# Fitting a nanobody to an invasion associated locus B protein

A leucine sits on a loop of the target, an invasion associated locus B family protein from Rhodospirillales, and the starting nanobody gathers side chains from its CDR1 and CDR3 binding loops around it. Nearby strands offer both charged and hydrophobic surface.

Target sequence: MRLMRERLMMACLLAALTALPAMAQDRTVATFGDWSLRCEAGPPRNCETATTLSNQESRPMAQIVVGRLNPQAPVLVMAHLPLNVQLPAGVRLMLDNAPIVLQYQRCVPQGCFATIEVDDALMRRLRAEPAGARLMFQDATRREITLAVPMRGFAQAQAALAAQR

Starting binder: ELQLVESGGGLVQAGGSLTVSCAASGDTLSILVMGWSRQAPGKERELVAEITWDGSINYADTVKGRFTISRDNAKNTLYLQMNSLKPEDTAMYYCAARRIGSAGEFQTHWGQGTQVTVSG

This is the structural model for those sequences.
Amino acid sequence: MRLMRERLMMACLLAALTALPAMAQDRTVATFGDWSLRCEAGPPRNCETATTLSNQESRPMAQIVVGRLNPQAPVLVMAHLPLNVQLPAGVRLMLDNAPIVLQYQRCVPQGCFATIEVDDALMRRLRAEPAGARLMFQDATRREITLAVPMRGFAQAQAALAAQR
Amino acid sequence: ELQLVESGGGLVQAGGSLTVSCAASGDTLSILVMGWSRQAPGKERELVAEITWDGSINYADTVKGRFTISRDNAKNTLYLQMNSLKPEDTAMYYCAARRIGSAGEFQTHWGQGTQVTVSG
């Protein structure tokens, strides 16, 4: 009984093995360094790659998800940020010298999301797994927030994503 | 707790037209993509058309020029206008939505489907 949702004892009979709810919680099917491959149960079996961004105190604060919304769509980089962000400041991904601007798409109770389409040139830069990659944005008080983006294993994770059909 | 309900299917003669609808309710704010897939008897489900929340549209090659996807944001309803229908278009048509889940993962939700039958 994992205090999950503090279900009553009766639930144990029906639910001792009821199911973890069919949440997409931790659908990790493989890990490559800092990057995870996560897949839905099929069909169709939709997959994505993701990494967690931690603050200077090593606490998880954001994540980056890389994948396609559908098989014919371009690959997106999606930053999933906390709610308390300064939207006009935007979101920048620093891989080497020139910033890549992600556009805020929307904020929902789960956080704020910013995206960019990944063309071939950007994909080559990401697959090079640059050291010192950072994501930069402002919090609601206009303070600049910088999070390290761990790139170790990204190329392998993307290859594994491609192999999922 | 996103719910998708299709309607508008039916029997139509080849060369005819039909519009199917999908009403979305519940947690609709996190939807990134809505679209239509279809499954003919004995075949795998295939994508027909999709529209992203920013308005970008993708069609399967087999329906380009004949089908039009659109959405009404005020009603949270997705439409598929199907023209110049062929017997090969006969299938169960499913509405799908991909959304952002609570952990930031993509989730796909499916409706129950609506049958389209093209005779002749």
């Amino acid at each position: 009984m994992r205090l999950m949702r503090e279900r009553l004892m009766m639930a144990c009979l029906l639910a001792a093995l009821t199911a973890l709810p069919a949440m997409a919680q931790d659908r990790t099917v493989a890990t490559f360094g800092d990057w995870s491959l996560r897949c839905e149960a099929g069909p169709p079996r939709n997959c994505e790659t993701a990494t967690t961004l931690s603050n200077q105190e090593s606490r998880p604060m954001a994540q980056i998800v890389v994948g396609r919304l559908n098989p014919q769509a371009p690959v997106l980089v999606m930053a999933h940020l906390p709610l308390n962000v300064q939207l006009p400041a935007g979101v920048r991904l620093m891989l080497d010298n020139a910033p890549i601007v992600l556009q805020y798409q929307r904020c929902v109770p789960q956080g704020c999301f910013a995206t960019i389409e990944v063309d071939d040139a950007l994909m080559r830069r990401l697959r090079a797994e640059p050291a010192g990659a950072r994501l930069m944005f402002q919090d609601a008080t206009r303070r600049e927030i910088t999070l390290a983006v761990p790139m170790r294993g990204f190329a392998q994770a993307q290859a594994a994503l491609a192999a999922q059909r | 707790e996103l719910q998708l309900v299709e309607s508008g299917g039916g029997l139509v003669q080849a060369g005819g037209s039909l519009t199917v609808s999908c009403a979305a309710s519940g947690d609709t704010l996190s939807i990134l993509v809505m679209g239509w897939s279809r499954q003919a008897p004995g075949k795998e489900r295939e994508l027909v058309a999709e529209i992203t929340w920013d308005g970008s549209i993708n069609y399967a090659d087999t329906v380009k020029g004949r089908f039009t996807i659109s959405r009404d944001n005020a009603k949270n309803t997705l439409y598929l206008q199907m023209n110049s229908l062929k017997p090969e278009d006969t299938a169960m048509y499913y509405c799908a939505a991909r959304r952002i889940g609570s952990a930031g993962e993509f989730q796909t939700h499916w409706g129950q489907g609506t049958q389209v039958t093209v005779s002749g």

Residues are numbered sequentially along each chain, without an antibody numbering scheme. Every structure here is a computed model, and every outcome a prediction rather than a measurement.

## 1. I100L

The binder's Ile100, in CDR3, rests against the target's Phe113. With I100L, the complex is likely about as tight as with the starting design, which stays. Leucine keeps the contact, suggesting that either branched shape suits the ring.

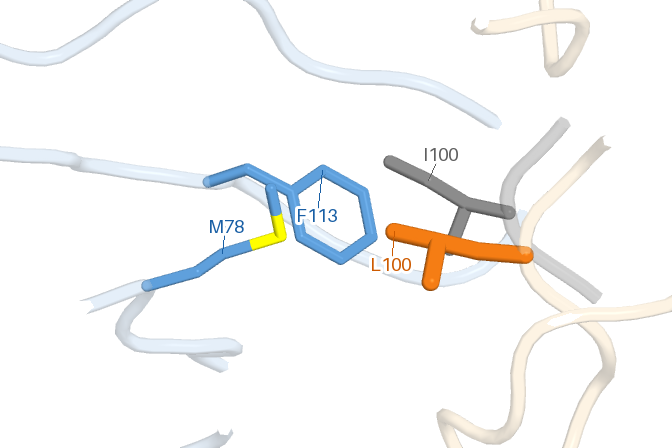
I100L beside target Met78 and Phe113, with the old side chain gray, the new one orange and target residues blue. Here and below, any dashes link polar atoms that lie close in one sampled model; some don't hold up in repeat predictions, and the text doesn't count them.

## 2. F106I

Phe106 in CDR3 lies against target Glu48, Val65, Leu69 and Met78, with a backbone hydrogen bond to Glu48. The F106I variant's predicted grip is much the same, so it is not kept. Isoleucine touches only Glu48 and Met78, so the ring's extra reach seems to add little.

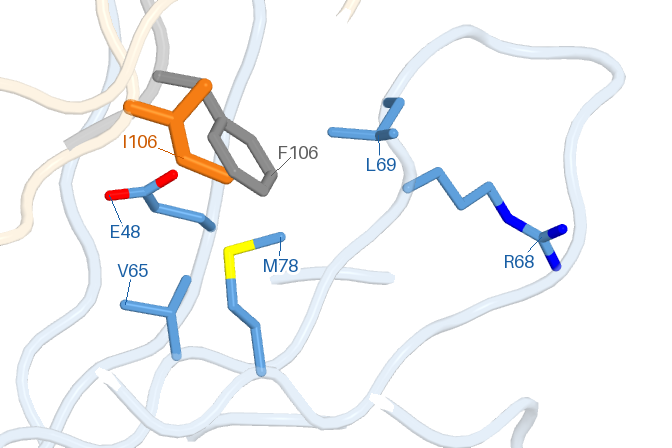
F106I among target Glu48, Val65, Leu69 and Met78.

## 3. L32F

L32F enlarges a CDR1 residue that leans on target Leu69. This binder is predicted to bind more weakly than the starting design. It cannot be placed reliably on the target, so crowding by the ring is only a guess.

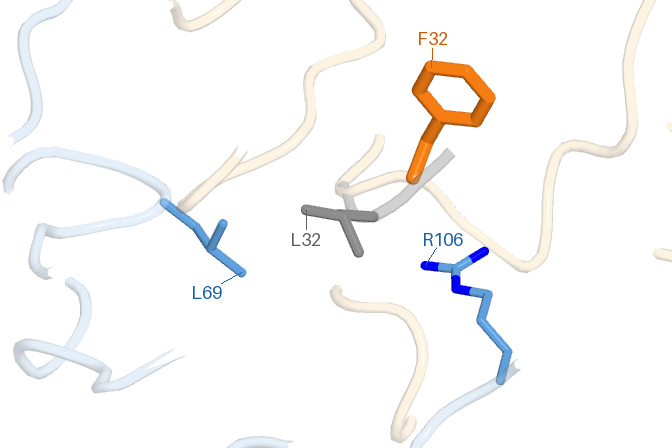
L32F laid onto the earlier pose, near target Leu69 and Arg106.

## 4. E105R

Glu105 in CDR3 only grazes target Arg38 and Glu48. Carrying E105R, the binder improves in predicted binding and becomes the best design so far. Arg105 lies against Arg38 despite their like charges. Elsewhere, binder Arg98 gains a salt bridge to Glu48, though some hydrogen bonds disappear. Removing a negative charge near Glu48 may outweigh those costs.

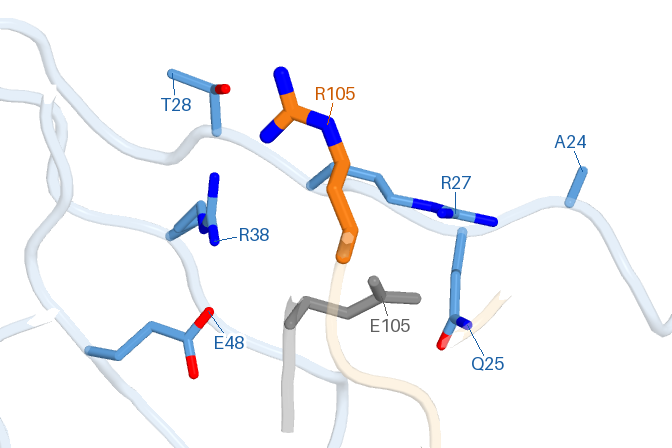
E105R with target Gln25, Thr28, Arg38 and Glu48.

## 5. F106D

Binder Phe106 now touches target Glu48, Val65 and Met78. Given F106D, the variant is expected to fall far short of the best design so far. No dependable pose emerges, but repulsion between aspartate and Glu48 is a plausible cause.

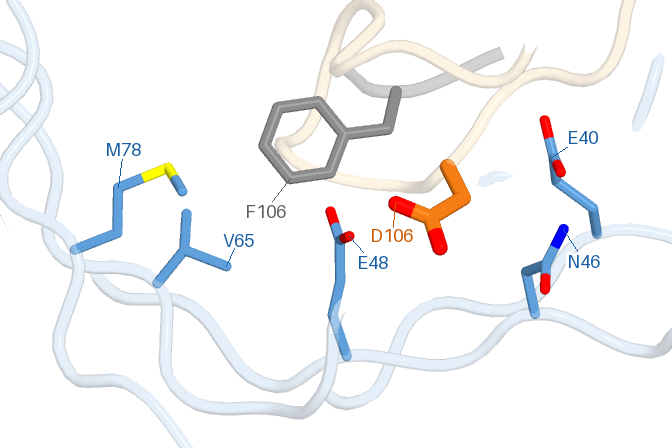
F106D laid onto the earlier pose, near target Glu40, Glu48, Val65 and Met78.

## 6. F106N

F106N puts a neutral amide in place of the same ring, beside target Glu48, Val65 and Met78. Predicted binding improves greatly, and the mutation joins E105R. Asn106 hydrogen-bonds to Glu48, while the binder's Thr52 and Ser56 engage target Asn70. A hydrogen bond donor probably suits the glutamate better than an acid does, though the gain over phenylalanine may also reflect those distant contacts.

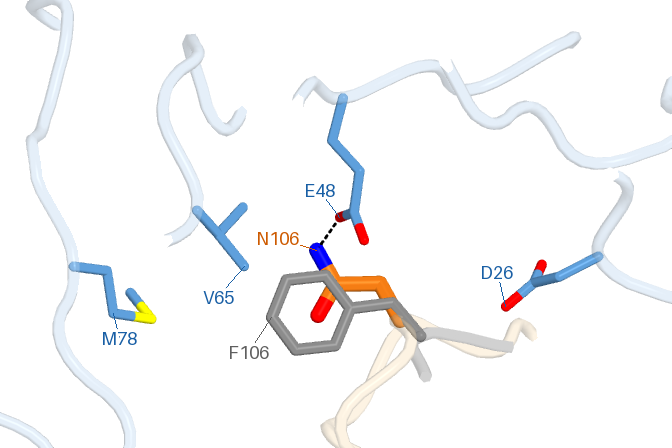
F106N with target Asp26, Glu48, Val65 and Met78.

## 7. L29G

Leu29 in CDR1 hydrogen-bonds to target Arg106 through its backbone. With L29G, the complex is likely tighter, and this becomes the best design so far. The backbone bond survives, binder Arg98 gains a salt bridge to target Glu40, and binder Asn106 pairs backbones with target Asp26. Glycine's small size and flexibility may let the whole binder settle better.

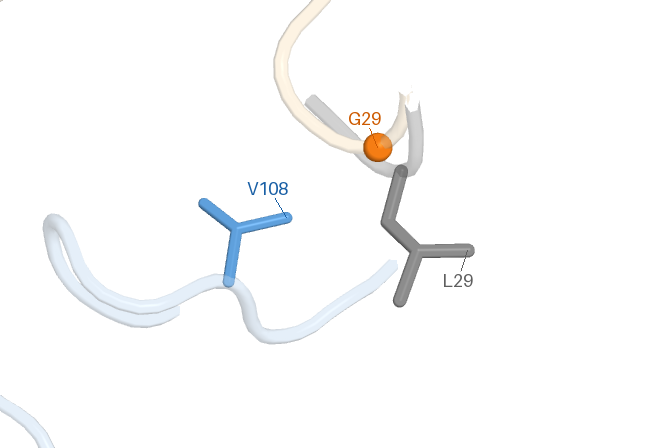
L29G near target Val108.

## 8. N58K

Asn58 in CDR2 nestles against the target loop at Asn70, Pro71 and Gln72. The N58K variant's modelled grip is far looser than before. Lysine touches only Gln72, and binder Thr52 and Ser56 let go of Asn70. The long, charged side chain may spoil a close fit between loops.

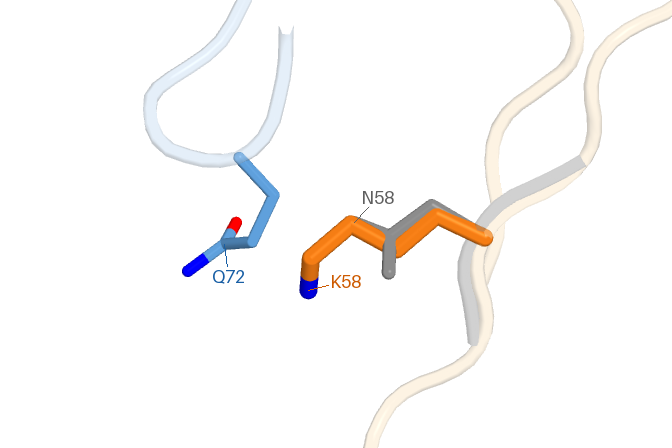
N58K beside target Gln72, with the old binder laid onto the new pose.

## 9. Q107V

Q107V replaces a CDR3 glutamine that touches target Met23 and hydrogen-bonds to Gln25. This binder is predicted to bind about as strongly as the best design so far, which stays. Valine touches both residues without the hydrogen bond, so that bond appears dispensable.

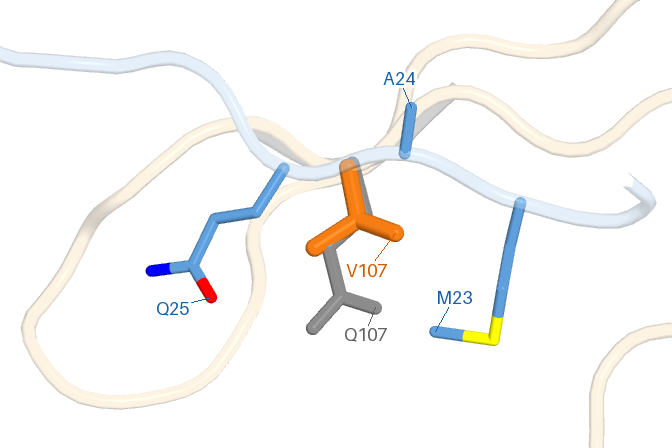
Q107V alongside target Met23, Ala24 and Gln25.

## 10. D27Y

Asp27 in CDR1 forms a hydrogen bond with target Gln110. Carrying D27Y, the binder is impaired in predicted binding. Tyrosine rests on target Val108 and Pro109 instead, apparently a poor trade for the polar contact.

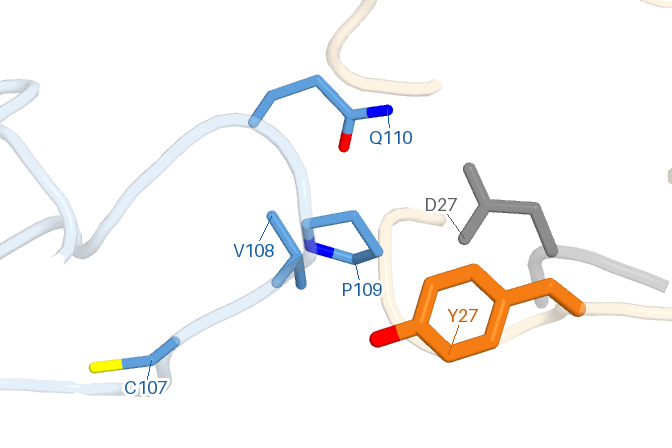
D27Y by target Val108, Pro109 and Gln110.

## 11. R98Y

Arg98 in CDR3 makes a salt bridge with target Glu40, touches Asn46 and hydrogen-bonds to the backbone of Leu69. Given R98Y, the variant is expected to bind far less well than the best design so far. Its placement is uncertain, but tyrosine cannot supply the positive charge, which probably matters here.

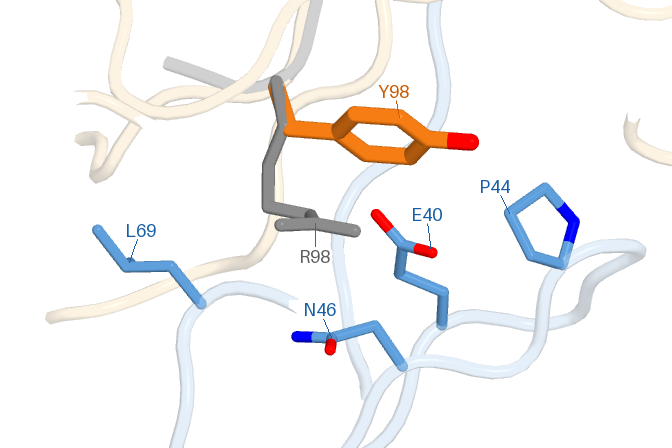
R98Y laid onto the earlier pose, near target Glu40, Asn46 and Leu69.

## 12. I100S

I100S puts a small polar residue where the binder's isoleucine meets target Phe113. Computed binding worsens sharply. Serine still reaches the ring, but binder Arg98 loses its salt bridge. Since leucine is tolerated in the starting design, hydrophobic bulk seems to count more than exact shape.

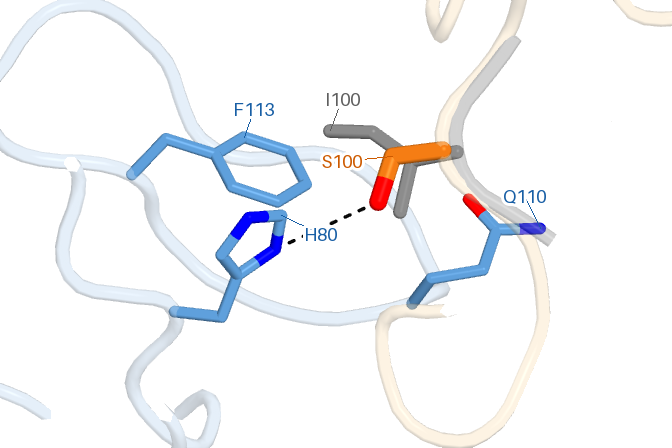
I100S with target His80, Gln110 and Phe113.

## 13. N106F

Binder Asn106 hydrogen-bonds to target Glu48 and, through its backbone, to Asp26. With N106F, the complex is likely little different, so asparagine stays. Phenylalanine keeps the backbone bonds and touches target Asp26, Glu48 and Val65. Asparagine's earlier advantage thus seems to depend on context: the backbone pairing that arrives with L29G may make this side chain less decisive.

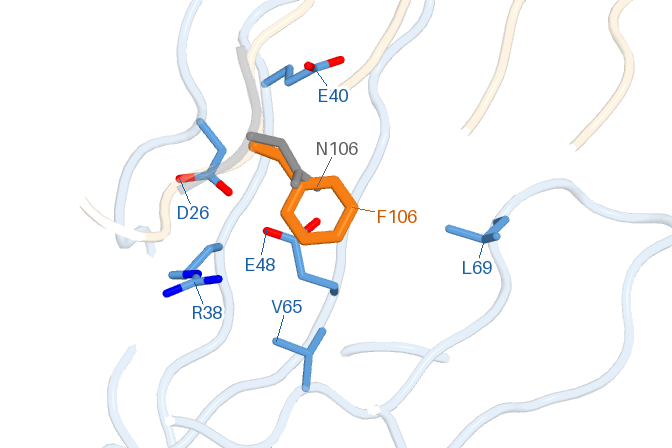
N106F among target Asp26, Glu48 and Val65.

## 14. W53Y

Trp53 in CDR2 covers target Leu69, Gln105 and Arg106. The W53Y variant's predicted grip is about the same as before, and tryptophan stays. Tyrosine gives up only Gln105, suggesting that a smaller aromatic ring is enough.

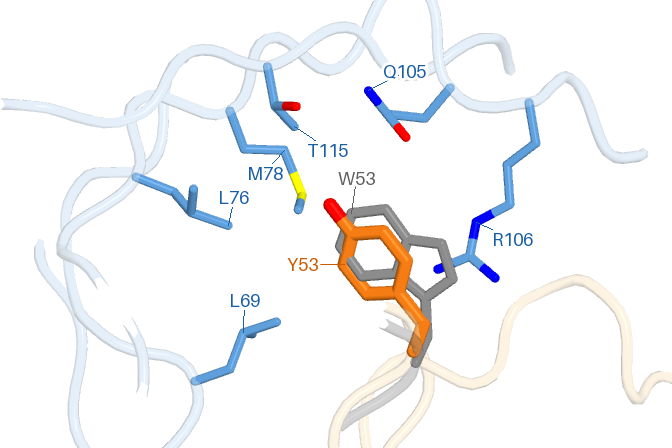
W53Y against target Leu69, Gln105 and Arg106.

## 15. D27K

D27K reverses the charge of the binder aspartate that hydrogen-bonds to target Gln110. This binder is predicted to bind far more weakly than the best design so far. Lysine scarcely reaches Gln110. As with tyrosine, the lost bond probably hurts, and the positive charge may add to the cost.

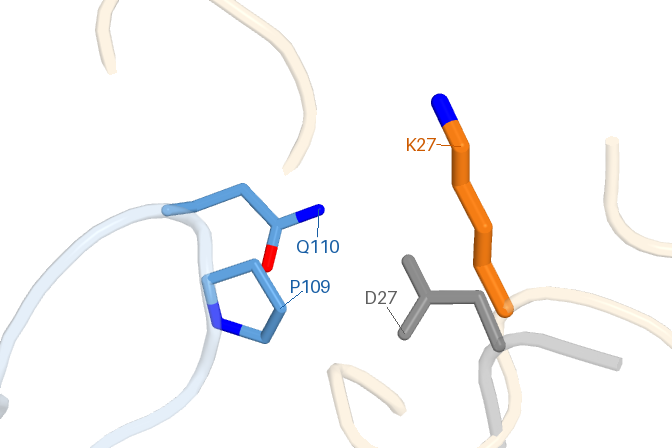
D27K near target Pro109 and Gln110.

## 16. L32W

The binder's Leu32 still leans on target Leu69. Carrying L32W, the binder is severely impaired in predicted binding. Tryptophan also reaches target Met78, Gln105, Arg106, Phe113 and Thr115, but the pose shifts, breaking binder Arg98's salt bridge and bringing binder Asp54 near target Glu117. Together with L32F, this suggests that a ring is too bulky here.

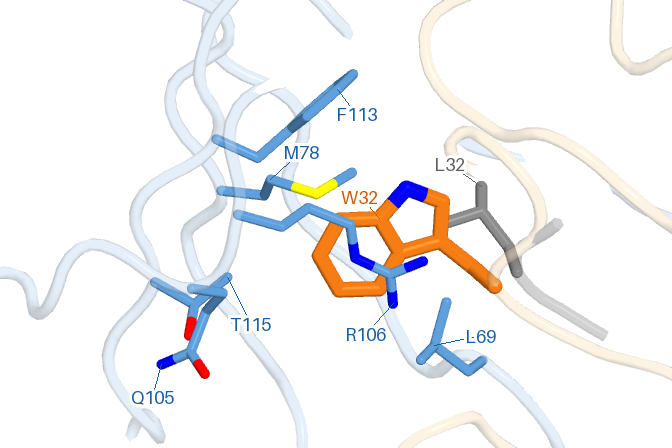
L32W among target Leu69, Met78, Arg106 and Phe113.

## What this target wants

The best design overall carries L29G, E105R and F106N, and is predicted to bind far better than the start.

Final binder: ELQLVESGGGLVQAGGSLTVSCAASGDTGSILVMGWSRQAPGKERELVAEITWDGSINYADTVKGRFTISRDNAKNTLYLQMNSLKPEDTAMYYCAARRIGSAGRNQTHWGQGTQVTVSG

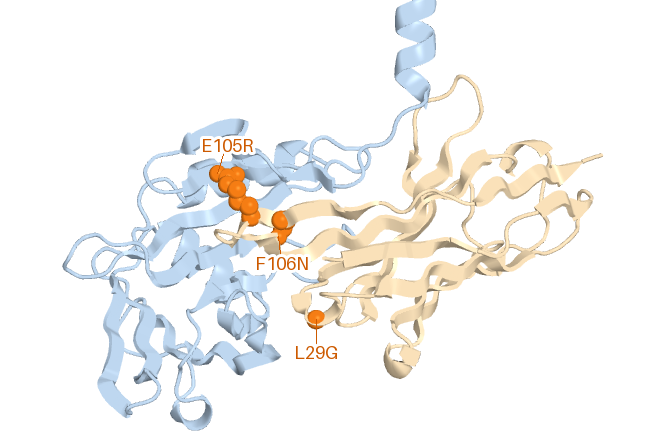
The final complex, with the target pale blue, the binder pale orange and side chains that differ from the start as orange spheres.

The predictions favor a CDR3 suited to the target's acidic residues. That means arginine at binder position 98 for target Glu40, and arginine over glutamate at 105, which in the final model forms a salt bridge with target Asp26. Binder position 106 does best uncharged, with asparagine and phenylalanine comparable in the final design, where this stretch pairs backbones with target Ala22, Ala24 and Asp26.

They also favor well-sized hydrophobic side chains on the binder: leucine at 32 and tryptophan or tyrosine at 53 against target Leu69, and isoleucine or leucine at 100 against target Phe113. Elsewhere they prefer binder Gly29, Asp27 facing target Gln110, and binder Asn58 against the target's Asn70 loop, while binder position 107 accepts glutamine or valine.

The models argue against rings at binder positions 27, 32 and 98, lysine at 27 or 58, serine at 100 and aspartate at 106. A side chain that touches more of the target can still lower predicted binding if it unsettles the rest of the interface.